# Fitting a nanobody to a glutamate-rich helical surface

A surface that mixes acidic and oily side chains poses a double problem: a binder must cover the hydrocarbon without stranding the carboxylates away from water and hydrogen-bond partners. This site, on an HTH tetR-type domain-containing protein from Halieaceae, is such a surface, mostly helical, with glutamates set among leucines and a proline. Every structure and binding effect here is computed, and none of these nanobodies has been made or assayed.

Target: MDKPKGNAREDILNTAERLFAENGIQNVSLREINAEAGYSAAALHYHFRSRDGLLEALLLKRQEPVMTLRAELLQPLQEERRPSVESLAEALVMPFAHPILNDPETGLTAVKFLFRAYVEQSHHGQIRKTTERSLKTFEPLLARALPDLDQTRRRSRWLLATELTFQGLANMDAIMALSKQSHARKSREQYVQTLITFIAGGLRYRG

Starting nanobody: QVQLQESGGGLVQAGGSLRLSCAASGNTSNIFVMGWYRQAPGKEREFVAAILRSGLPSYADSVKGRFTISRDNAKNTVYLQMNSLKPEDTAVYYCASNAKKYWGQGTQVTVSS

Backbone model:
Amino acid sequence: MDKPKGNAREDILNTAERLFAENGIQNVSLREINAEAGYSAAALHYHFRSRDGLLEALLLKRQEPVMTLRAELLQPLQEERRPSVESLAEALVMPFAHPILNDPETGLTAVKFLFRAYVEQSHHGQIRKTTERSLKTFEPLLARALPDLDQTRRRSRWLLATELTFQGLANMDAIMALSKQSHARKSREQYVQTLITFIAGGLRYRG
Amino acid sequence: QVQLQESGGGLVQAGGSLRLSCAASGNTSNIFVMGWYRQAPGKEREFVAAILRSGLPSYADSVKGRFTISRDNAKNTVYLQMNSLKPEDTAVYYCASNAKKYWGQGTQVTVSS
Repeated sequence: MDKPKGNAREDILNTAERLFAENGIQNVSLREINAEAGYSAAALHYHFRSRDGLLEALLLKRQEPVMTLRAELLQPLQEERRPSVESLAEALVMPFAHPILNDPETGLTAVKFLFRAYVEQSHHGQIRKTTERSLKTFEPLLARALPDLDQTRRRSRWLLATELTFQGLANMDAIMALSKQSHARKSREQYVQTLITFIAGGLRYRG
Repeated sequence: QVQLQESGGGLVQAGGSLRLSCAASGNTSNIFVMGWYRQAPGKEREFVAAILRSGLPSYADSVKGRFTISRDNAKNTVYLQMNSLKPEDTAVYYCASNAKKYWGQGTQVTVSS
């Protein structure tokens, strides 16, 4: 018997996200999602049609706020001849970090899901398109911020910065526990700032 | 859902200084960028300065070194310290937030020669 209609779509999305984040996208079946969410196969088919439809809906749900906040953070940088590397690092990290700072349970699940998608589904059309858009957006800004660094090194450092962003955020609580930090909001804010500063240092390193 | 209120404009002699303020109210928890734009009569609005919630600033080339943007997060207020003012700085100065989604009413700055 399906749950009341008013939240079925959202319940299925939230359940799928949690299972994908915890177990990996390739290791979770529609059957497991239905069983955990308490909805029938018919309910899932009605809302999403297929596993791919469900995955695309979830990706859209989580990628849209990231892209929106990133565009906002990048907007003044596009007006500046020499944007700072620190501002670029913030524009890379904060769109993923902000949901964690606002609601850690939901935000950590979302970033873990996005990281799984980034790793496991790199050739998926939606993931590939988003990655290409991000590179096209950041490349000219990085070139202006780091004019003495050639394109190959800027690109590889940006890709490494992207990897560290996902790992640093997805594993935030474990890393903070190992360094004996509490999981209070203030401590998470400090960790995020540390991650941004570390990434900025890596982007501009000369040596 | 965000309201922006500018203050601090006025008349000043060339070479002088002014400090503009922009106070934000409403749904301020979602403001990551605040900034200043200006519009001289008959011209389009142009970027002046912006500041991220983190305190990281951005400036137009025409004001770099003369203007300083800062913020007070406790007051949800952004400041533009304008030094070494020139007649070319004469404009209505507008506060903006959320990538130019929200705007204040503007404050007049007039720099006499």

Numbering runs sequentially along each chain and follows no antibody scheme. Each mutant is built from and compared with the template, the best design so far. Swaps are always in the nanobody.

Mutant 1. Leu56Ile and Tyr59Asn alter CDR2, where Leu56 rests against the target's Glu86 and Ser87, and Tyr59 grazes its Glu80. When predicted binding is examined, the result is a large loss. No reliable complex emerges, so neither swap can be singled out.

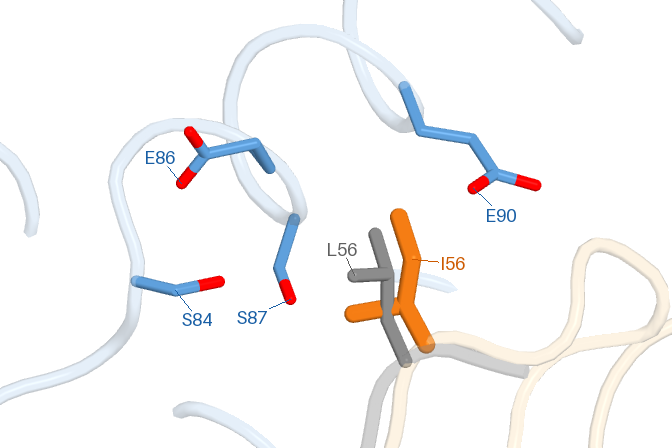
Leu56Ile, with the old side chain gray, the new one orange, and the target's Ser84, Glu86, Ser87 and Glu90 blue. Throughout, dashed lines are the polar contacts of just the one model drawn; the text counts only contacts that most of the models share.

Mutant 2. Phe32Tyr adds a hydroxyl to a CDR1 ring lying against the target's Leu69 and His98. The mutant shows poorer predicted binding. Tyrosine keeps those partners, reaches Leu73 and Met94, and hydrogen-bonds to His98. These added contacts leave the decline unexplained.

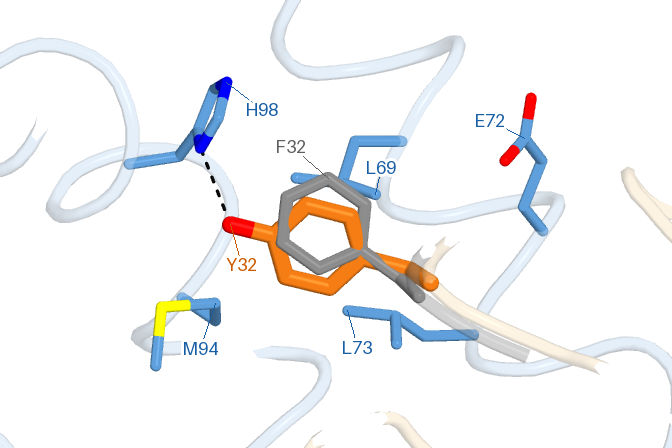
Phe32Tyr beside the target's Leu69, Leu73, Met94 and His98.

Mutant 3. Leu52Tyr replaces a CDR2 leucine touching the target's Ser87, while Asn98Asp changes a CDR3 residue that skims its Glu72. With both applied, modelled binding should weaken sharply. The placement becomes uncertain. An acid near Glu72 could be repelled, though the bulkier tyrosine may also contribute.

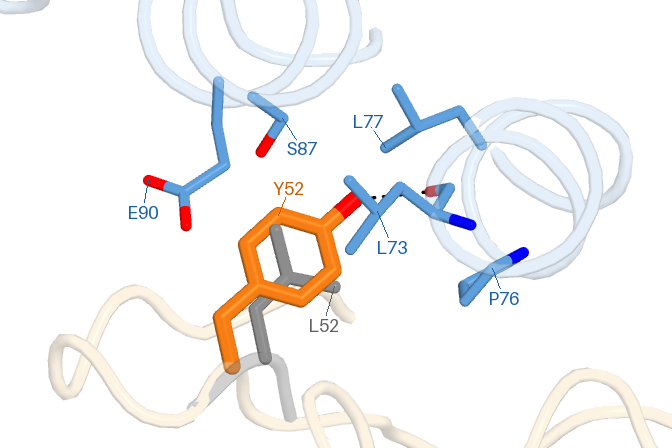
Leu52Tyr near the target's Leu73, Leu77, Ser87 and Glu90.

Mutant 4. Phe32Leu removes the aromatic ring that meets the target's Leu69 and His98. Predicted affinity drops steeply, and no dependable binding arrangement remains. Leucine is still hydrophobic, so this patch probably needs the reach or flat face of a ring.

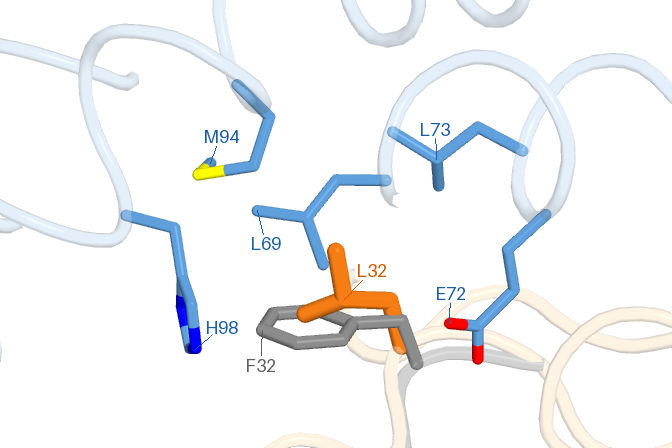
Phe32Leu with the target's Leu69, Leu73 and His98.

Mutant 5. Ala50Ile enlarges a CDR2 residue sitting against the target's Pro76, and Asn98Gln lengthens the side chain at the edge of its Glu72. The computed result is a large loss relative to the template. The model cannot place the nanobody confidently. Isoleucine may crowd the rigid proline, but the glutamine's effect cannot be separated.

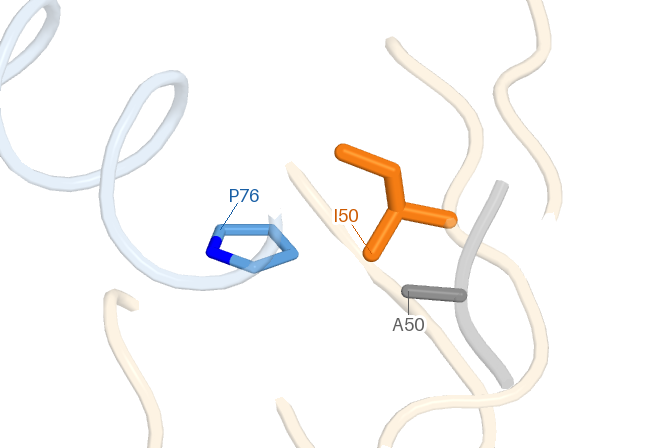
Ala50Ile opposite the target's Pro76.

Mutant 6. Asn98Gly and Ala99Gly strip neighboring CDR3 side chains: the asparagine brushes the target's Glu72, and the alanine leans on Glu72 and Gln75. This mutant shows better predicted binding and becomes the template. The glycines make only faint contact, but the backbones of nanobody Phe32 and Val33 now hydrogen-bond to Glu72, and Leu52 reaches the target's Glu90. A trimmer, more flexible CDR3 may let CDR1 settle against the helix, with credit belonging to the pair.

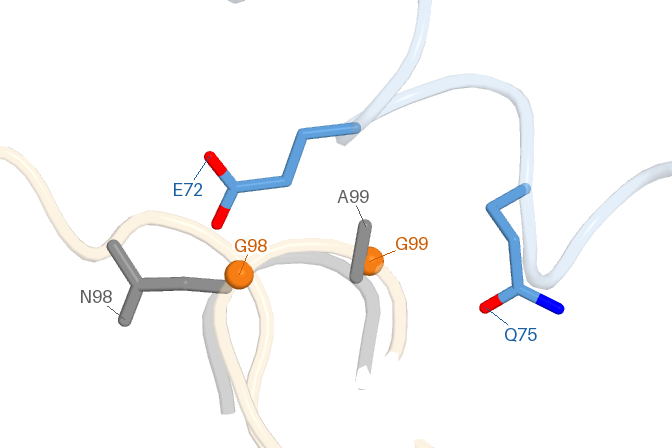
Asn98Gly and Ala99Gly beside the target's Glu72 and Gln75.

Mutant 7. Val33Leu lengthens a CDR1 residue nestled among the target's Glu72, Leu73 and Pro76, its backbone bonded to Glu72. With this swap, binding is expected to weaken greatly. No trustworthy complex forms, suggesting that the space suits a short, beta-branched side chain.

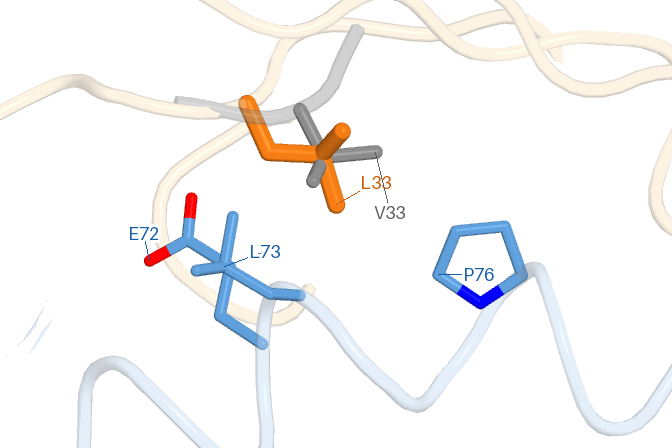
Val33Leu among the target's Glu72, Leu73 and Pro76.

Mutant 8. Ser58Thr and Tyr59Arg change CDR2 residues that, in this template, both hydrogen-bond to the target's Glu80, Tyr59 through its backbone. Predicted affinity falls a long way. Thr58 still touches Glu80 and Arg59 only grazes it, with both bonds gone. That loss probably explains the result, and a nearby positive charge does not make up for it.

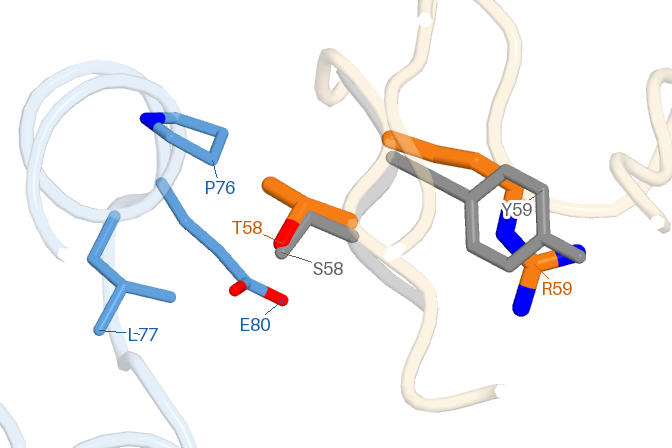
Ser58Thr and Tyr59Arg near the target's Pro76, Leu77 and Glu80.

Mutant 9. Leu52Tyr is made alone, replacing a leucine that now contacts the target's Leu73 and Glu90. The predicted result is a loss relative to the template. Tyrosine keeps both partners, adds Ser87 and hydrogen-bonds to the backbone of Leu73, but nanobody Ser58 no longer lies snugly against Glu80. Accommodating the hydroxyl may shift CDR2 at a net cost.

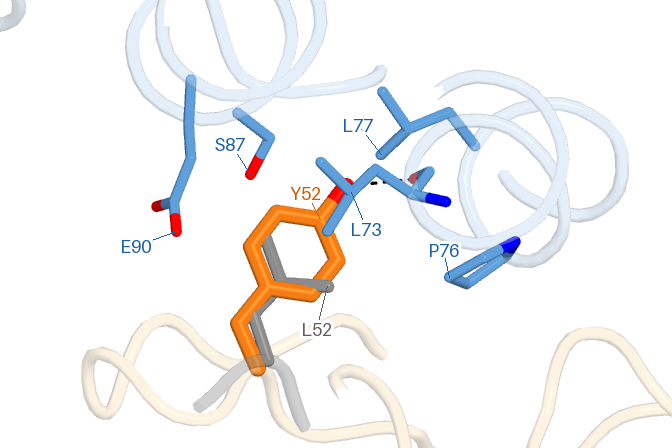
Leu52Tyr with the target's Leu73, Leu77, Ser87 and Glu90.

Mutant 10. Tyr59His changes the residue whose backbone bonds to the target's Glu80, and Gly98Tyr puts a ring on a position that skims its Glu72. The mutant shows much poorer predicted binding, with no credible placement. Bulk at nanobody position 98 could undo the fit seen with the glycines, although histidine may share responsibility.

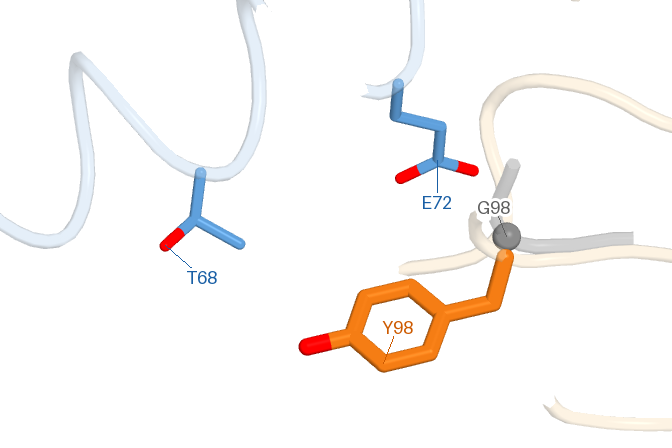
Gly98Tyr near the target's Thr68 and Glu72.

Mutant 11. Leu52Tyr is combined with Ser58Thr, altering the leucine against the target's Leu73 and Glu90 and the serine bonded to its Glu80. Modelled binding weakens severely, and the complex is no longer well defined. Tyrosine alone costs less on this same template, so threonine appears to add harm, perhaps because its methyl group disturbs the approach to Glu80.

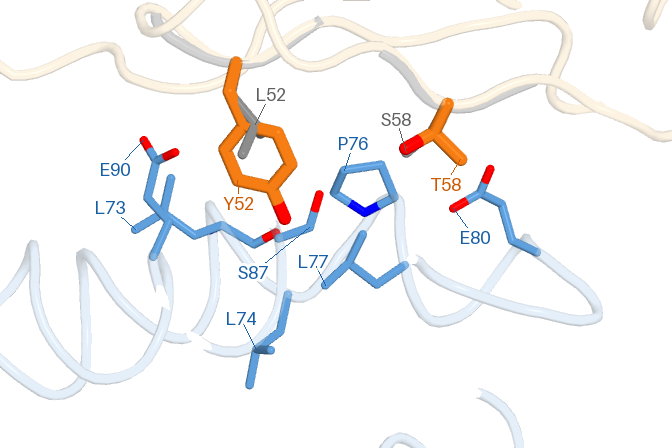
Leu52Tyr and Ser58Thr, laid onto the template's pose, with the target's Leu73, Glu80, Ser87 and Glu90.

Mutant 12. Val33Thr exchanges a methyl for a hydroxyl in the residue set among the target's Glu72, Leu73 and Pro76. Affinity is predicted to increase, and this becomes the template. Threonine retains those contacts and the backbone bond while adding a side-chain hydrogen bond to Glu72. It likely succeeds by serving the carboxylate while keeping valine's compact shape, which leucine does not preserve.

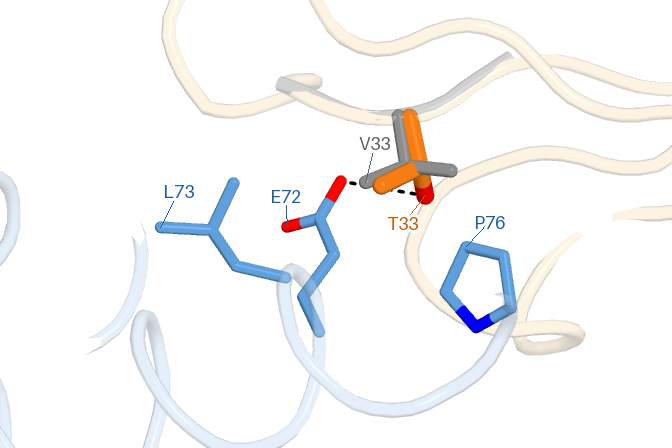
Val33Thr among the target's Glu72, Leu73 and Pro76.

Mutant 13. Phe32Tyr is paired with Leu52Phe. Here Phe32 touches the target's Leu69 and His98 and bonds through its backbone to Glu72, while Leu52 rests against Leu73. The computed result is a gain, and both swaps enter the template. Tyr32 keeps its contacts and adds a hydrogen bond to His98. Phe52 spreads across Leu73, Leu77, Ser87 and Glu90, though nanobody Thr33 slips off Pro76. Phenylalanine may fill this space without a hydroxyl to accommodate. Phe32Tyr alone lowers predicted binding in the starting design, but the template has since changed, so neither swap can claim the gain.

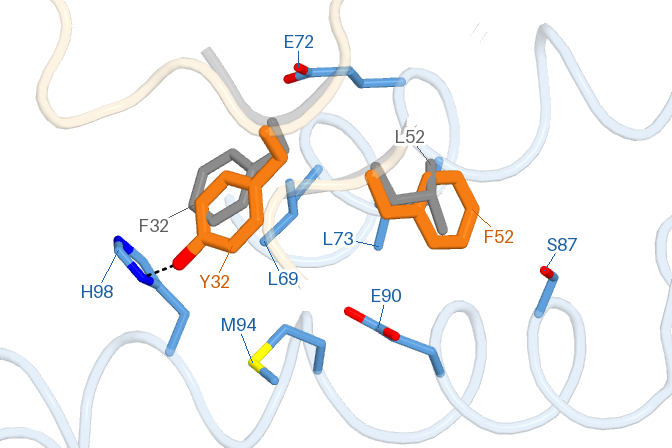
Phe32Tyr and Leu52Phe with the target's Leu69, Leu73, Ser87, Glu90 and His98.

Mutant 14. Ser58Thr and Gly98Met enlarge the serine bonded to the target's Glu80 and the glycine just touching its Glu72. The mutant shows far poorer predicted binding and no convincing complex. Both positions may be short of room, as earlier mutants hint, but their effects are entangled here.

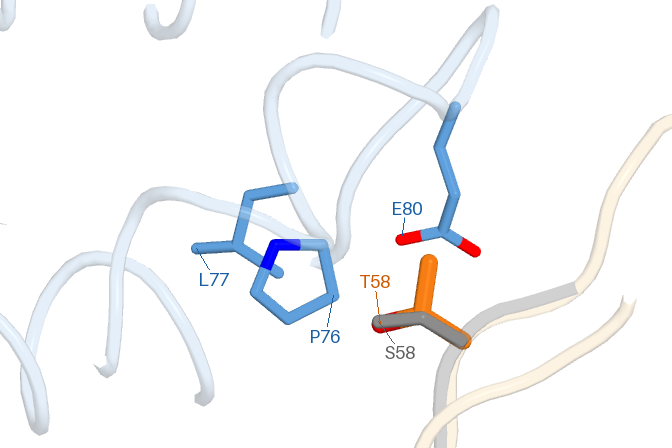
Ser58Thr, laid onto the template's pose, near the target's Pro76, Leu77 and Glu80.

Mutant 15. Tyr59Ile replaces the ring on the residue whose backbone bonds to the target's Glu80. Modelled binding should persist about unchanged, and the template keeps tyrosine. Isoleucine preserves the bond, although nanobody Leu56 loses touch with the target's Ser87. A main-chain interaction plausibly explains the tolerance, and the earlier losses involving position 59 all include a second swap.

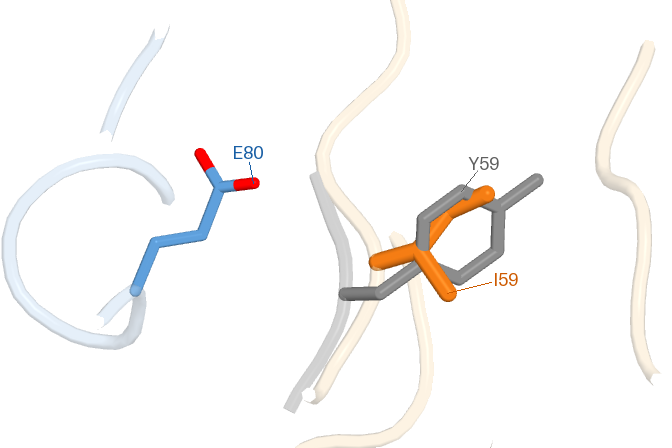
Tyr59Ile beside the target's Glu80.

Mutant 16. Thr33Arg replaces the threonine that bonds to the target's Glu72 and touches Leu73, while Lys100Ser shortens a CDR3 residue lying along its Gln75. Predicted affinity decreases heavily, and the model finds no secure placement. Arginine could complement the acid but is probably too long for a spot that rejects leucine. Losing the lysine contact may matter too.

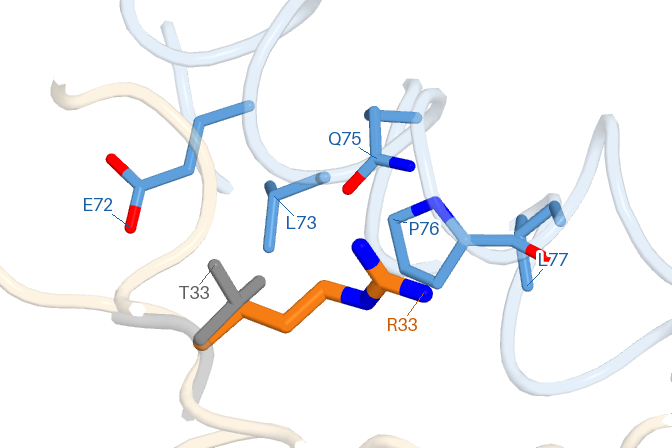
Thr33Arg, laid onto the template's pose, with the target's Glu72, Leu73, Gln75 and Pro76.

The best design overall is mutant 13, which carries Phe32Tyr, Val33Thr, Leu52Phe, Asn98Gly and Ala99Gly. It is predicted to bind far better than the starting nanobody, with a confidently modelled interface.

Final nanobody: QVQLQESGGGLVQAGGSLRLSCAASGNTSNIYTMGWYRQAPGKEREFVAAIFRSGLPSYADSVKGRFTISRDNAKNTVYLQMNSLKPEDTAVYYCASGGKKYWGQGTQVTVSS

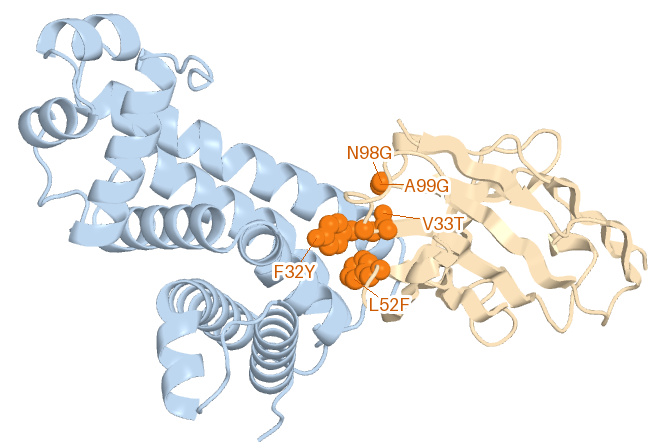
The whole final complex, with the target pale blue, the nanobody pale orange, and side chains that differ from the start as orange spheres.

For this target, the predictions favor compact hydrogen-bond donors at the glutamates and rings over the leucines. The target's Glu72 is best served by the CDR1 backbone and threonine at nanobody position 33, with glycines at 98 and 99. Position 32 favors an aromatic ring against the target's Leu69 and His98, though tyrosine is supported only alongside phenylalanine at 52, which covers the target's Leu73 and Leu77. The target's Glu80 pairs with nanobody Ser58 and the backbone of 59, where isoleucine does about as well as tyrosine.

The final model also retains nanobody Phe47 and Ala50 against Pro76, Tyr37 and Lys100 at Gln75, Ser54 and Leu56 around Glu90, and an Asp61 salt bridge to Arg81. None of these is varied alone.

The predictions argue against leucine at nanobody position 32, longer side chains at 33 and tyrosine at 52. On evidence from paired swaps only, they also disfavor threonine at 58, isoleucine at 50, and bulk or negative charge at 98. An extra hydrogen bond seems to help only when the surrounding fit survives it.